The starting design is a nanobody set against a bacterial lumazine-binding protein, covering a patch of helix and the neighbouring strands. Every structure and binding outcome described here is computed, not measured.

Target: MHHSSTNDDIAAIQQAALDYLESQHNLDPAQMQRSIHPRMVKRTFWTHRGTGKQYLREASAEEMILLAASYNRDGDKFPATPRKTVEILDVQASVASVKLTADEWIDYMHLVKINDQWTVINVLWAYHDQDLHR

Starting binder: QVKLQESGGGLVQPGGSLRLSCASSVPIDDLSTMGWYRQAPGKQRELVAGILFQDVEAYADSVKGRFTISRDDAKNTVFLQMNSLTTEDTAVYYCNAKDYDEETASDYWGQGTQVTVSS

Residues are numbered sequentially along each chain, not by an antibody scheme. The binder's CDR2 lays L52, F53, V56 and A58 against the target helix, around L66 and L67. From its framework, L47 and K64 hydrogen-bond to target E62 and A69. In CDR1, D30 reaches target H48, while in CDR3, K98 forms a salt bridge with target E63 and Y100 rests on target H48 and Y55. Each round makes substitutions in the running best, initially this binder.

Q: What do D29S, F53L and Q54W do together?

A: Binder F53 lies against target K42, A59, L67 and W125, while D29 and Q54 only graze the target. Predicted binding becomes much weaker, with no reliable placement of the binder. Losing the aromatic ring may matter, but its effect is not isolated.

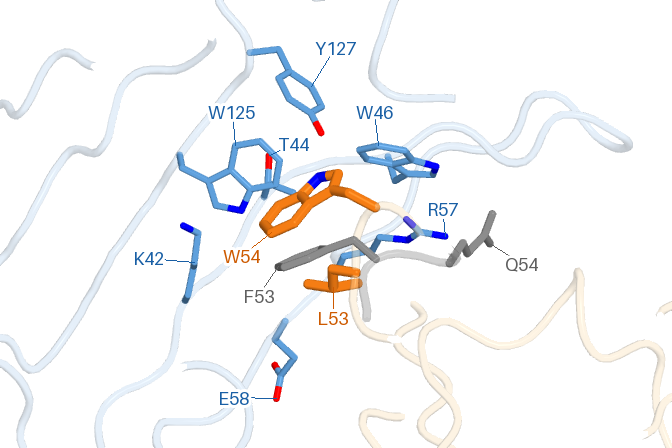
Q54W and F53L are overlaid on the earlier pose near target K42, W46, R57 and W125, with old side chains gray, new ones orange and target residues blue. Each close-up shows one of several predicted models, with close polar atoms joined by dashes; the text counts only contacts that most of the models share.

Q: How about D29Y, S32P and A58P?

A: Binder A58 sits on target L66; D29 brushes target H48, and S32 target Y55 and R57. The variant is predicted to bind far more weakly and has no trustworthy pose. Two prolines could distort the backbone.

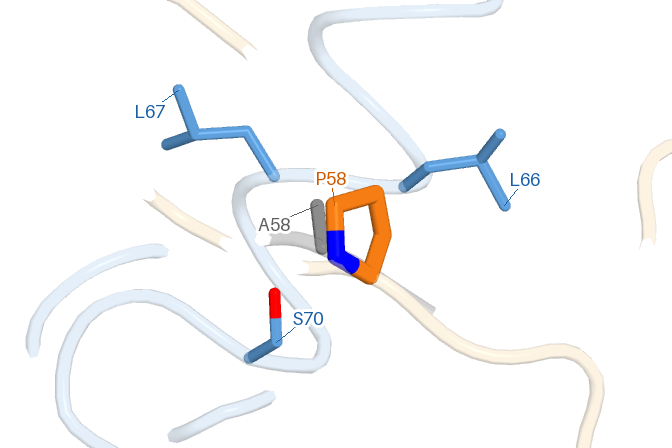
A58P is shown beside target L66, L67 and S70.

Q: What follows from D29P, L52F and A58T?

A: Besides revisiting positions 29 and 58, this replaces a leucine nestled against target E63 and L67. Predicted binding is much weaker, and the docking is uncertain. Extra bulk against the helix is a possible cause.

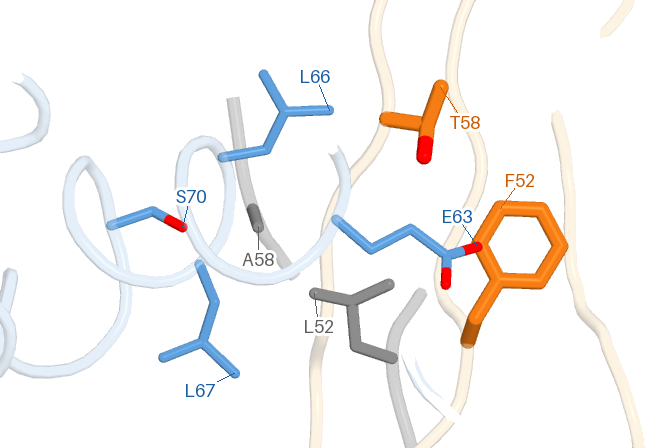
L52F and A58T appear with target E63, L66, L67 and S70.

Q: What does A58M do alone?

A: Replacing the alanine that touches target L66 makes predicted binding far weaker. Methionine contacts target E63 and L66, but binder L47 loses its backbone hydrogen bond to target E62 and its packing with E62 and E63. The longer side chain probably wedges the framework away.

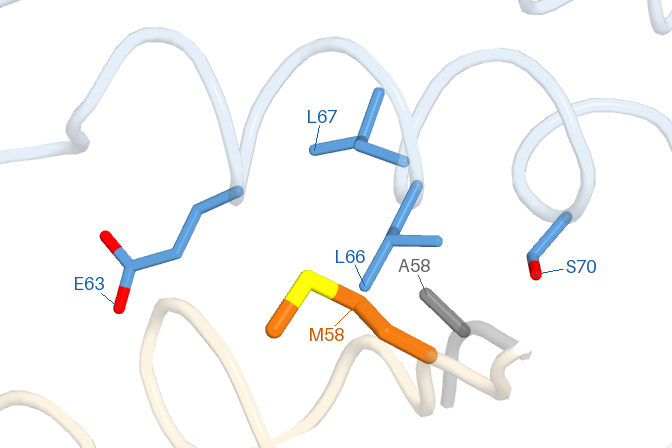
A58M is drawn with target E63, L66, L67 and S70.

Q: Does D30N make a difference?

A: The aspartate hydrogen-bonds to target H48. Predicted binding is essentially unchanged, so the start remains the running best. Asparagine keeps the bond and also leans on H48, suggesting that the charge is dispensable here.

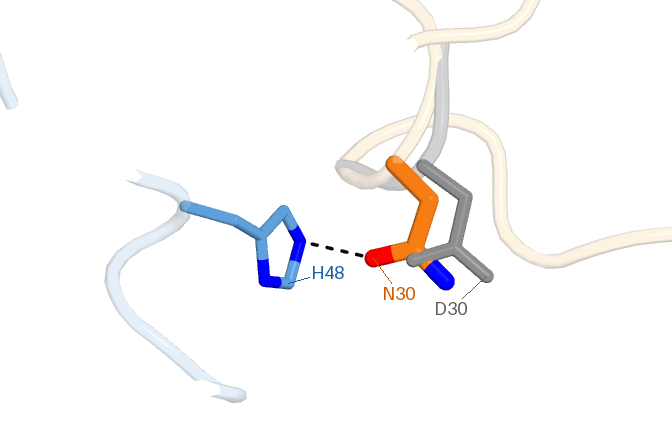
D30N is shown next to target H48.

Q: What happens with L52R?

A: The leucine against target E63 and L67 becomes long and positive. Modelled binding is much weaker, with no dependable pose. Arginine could in principle pair with E63, but this spot seems to prefer compact, nonpolar packing.

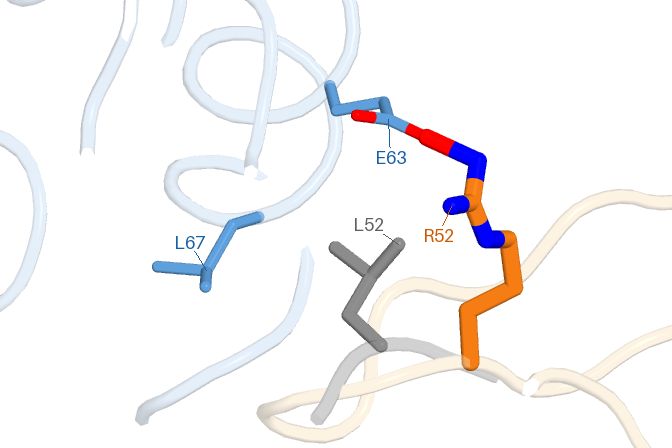
L52R appears beside target E63 and L67.

Q: And with L52H?

A: The same leucine gives way to a polar ring. Predicted binding is again far weaker and the placement unresolved. A flat imidazole probably cannot reproduce leucine's fit.

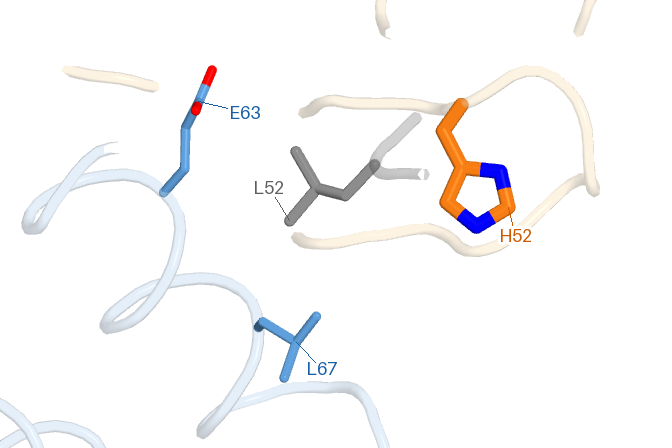
L52H is overlaid on the earlier pose near target E63 and L67.

Q: How do L52F, A58D and Y59V fare?

A: Binder L52 and A58 cover target E63, L66 and L67, and the Y59 backbone hydrogen-bonds to target S70. Much weaker binding is predicted, without a clear pose. A charge beside target L66 or a ring at binder position 52 could be responsible.

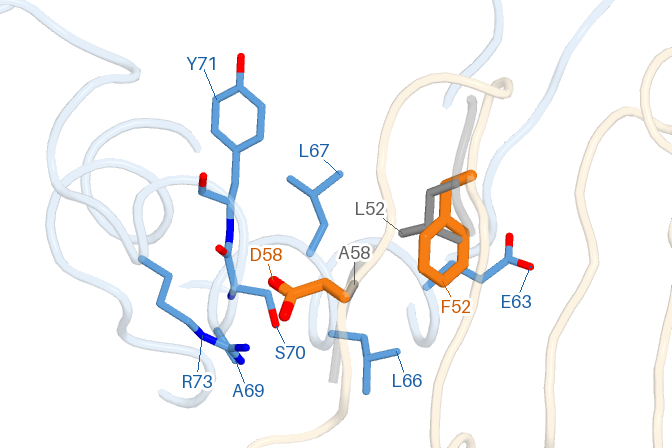
A58D and L52F are overlaid on the earlier pose near target E63, L66, L67 and S70.

Q: What comes of L52D, F53Y and A58M?

A: All three original residues touch target L66 or L67. Computed binding is far weaker, and no convincing complex emerges. A58M is already harmful alone, and aspartate near target E63 may add repulsion.

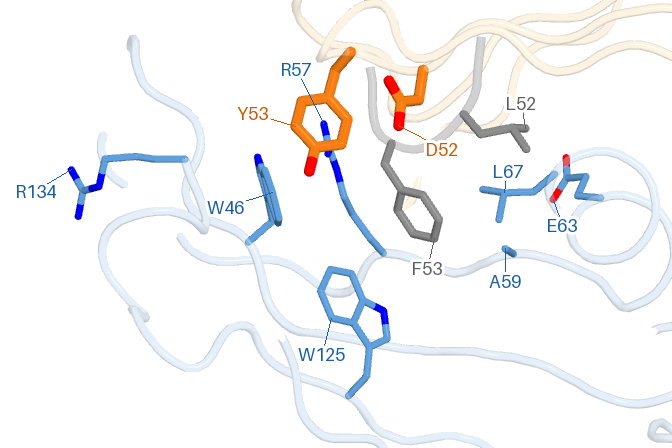
F53Y and L52D are overlaid on the earlier pose near target R57, E63, L67 and W125.

Q: What is the effect of L31I?

A: This CDR1 leucine has no consistent contact with the target. Predicted binding is stronger, and the variant becomes the running best. Isoleucine has no consistent contact either, but binder S32 gains a hydrogen bond to target R57, and binder D99 one to the backbone of target E58. Meanwhile, binder Y59 loses its bond to target S70, and Y100 leaves target H48 and Y55. The branched side chain may reposition the loops, though the contacts do not settle the reason.

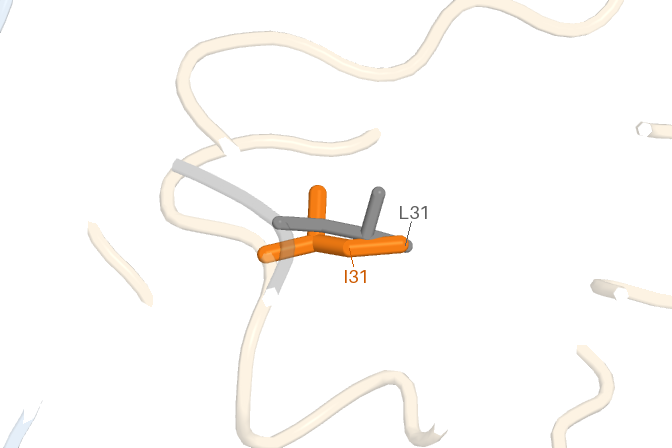
L31I is shown with no target residue near enough to draw.

Q: What about D30T, G50N and K98Y?

A: Binder D30 and G50 skim target H48 and L66, respectively, while K98 packs and forms a salt bridge with target E63. Predicted binding turns much weaker, leaving no reliable pose. Tyrosine cannot keep that charge pair, and asparagine may crowd the helix, but neither effect is isolated.

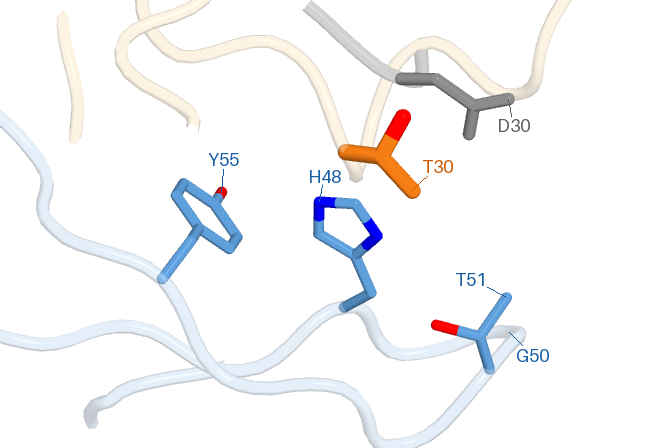
D30T is drawn with target H48, G50, T51 and Y55.

Q: Where do Q54E, V56I and E57I lead?

A: In the running best, Q54 lacks a stable partner, V56 touches target S70 and Y71, and the E57 backbone bonds to target R73. Stronger binding is predicted, and all three substitutions carry forward. E54 forms a salt bridge with target R57, I56 lies on target L67 and Y71, and the I57 backbone bonds to target S70. Charge pairing and fuller hydrophobic packing may both contribute.

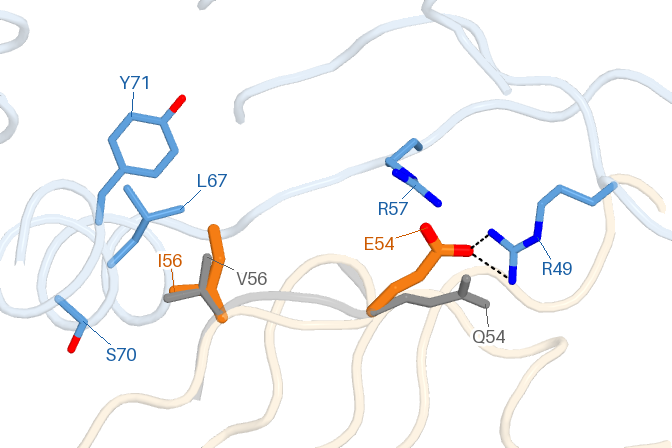
V56I and Q54E appear with target R49, R57, L67, S70 and Y71.

Q: What do D29F, S32D and D101G change?

A: Binder D29 has no lasting contact, S32 hydrogen-bonds to target R57, and D101 grazes target Y55. Predicted binding grows stronger, making this the running best. F29 rests on target R49, while D32 forms a salt bridge with target R57 and both packs against and hydrogen-bonds to target Y55. G101 only brushes the target. Binder Y59 and K64 regain their bonds to the helix, although D99 and E102 lose contacts. An acid plausibly suits this arginine-bearing patch, but the credit belongs to the set.

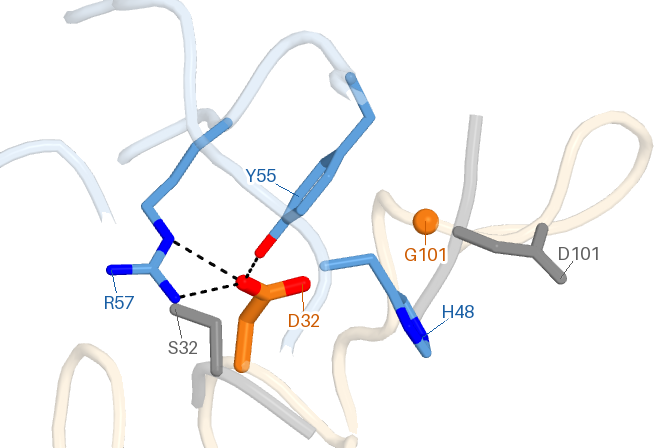
S32D and D101G are shown near target H48, Y55 and R57.

Q: How does L52Y fare?

A: The leucine still sits on target E63 and L67. With tyrosine, binding is predicted to be far weaker. The ring trades target L67 for L66, and binder L47 loses its hold on target E62 and E63, despite new hydrogen bonds elsewhere. As with A58M, bulk seems to displace the framework.

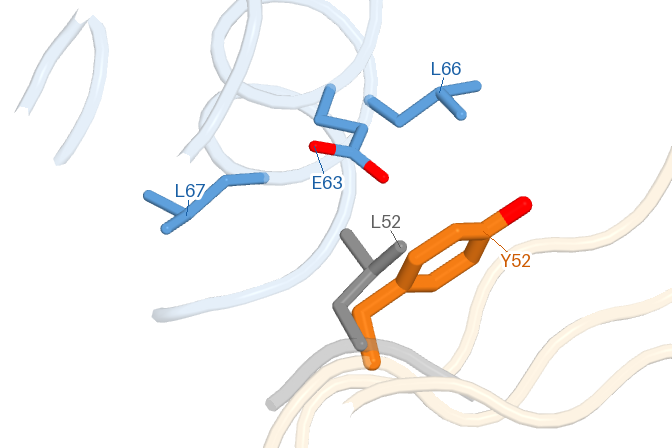
L52Y is drawn beside target E63, L66 and L67.

Q: What does Y59R do?

A: The tyrosine bonds to target S70 through its backbone. Predicted binding is weaker, so the substitution is dropped. Arginine keeps that bond but brings positive charge near target R73, and binder K64 loses its bond to target A69. Repulsion is the likely cause.

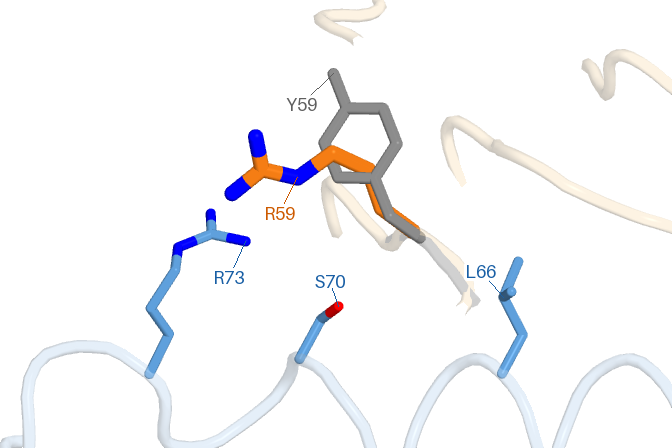
Y59R appears with target L66, S70 and R73.

The best design overall carries D29F, L31I, S32D, Q54E, V56I, E57I and D101G. Its predicted binding is much stronger than the start's, and its interface is modelled with confidence.

Final binder: QVKLQESGGGLVQPGGSLRLSCASSVPIFDIDTMGWYRQAPGKQRELVAGILFEDIIAYADSVKGRFTISRDDAKNTVFLQMNSLTTEDTAVYYCNAKDYGEETASDYWGQGTQVTVSS

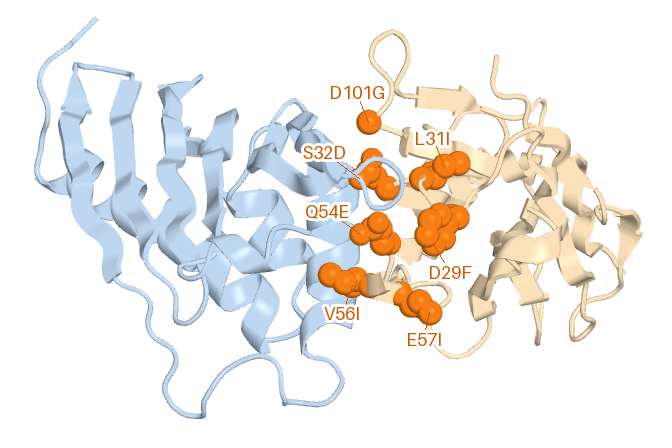
The whole final complex shows the target in pale blue and the binder in pale orange, with side chains that differ from the start as orange spheres.

Against the target helix, the predictions favor closely fitted nonpolar side chains: binder L47, L52, F53, I56 and a small A58 around target L66, L67 and Y71. Binder K98 supplies a positive partner for target E63, and hydrogen bonds from binder L47, Y59 and K64 run along the helix.

Against the target's strands and loop, they favor acids and aromatics. Binder D32 and E54 pair with target R57, E54 also pairs with target R49, and binder F29 and Y100 cover target R49 and Y55, respectively. Isoleucine at binder position 31 appears to help indirectly.

The predictions disfavor charged or aromatic replacements for binder L52, bulk at position 58 and positive charge at 59. They also suggest caution with F53 and K98, though these change only alongside other substitutions.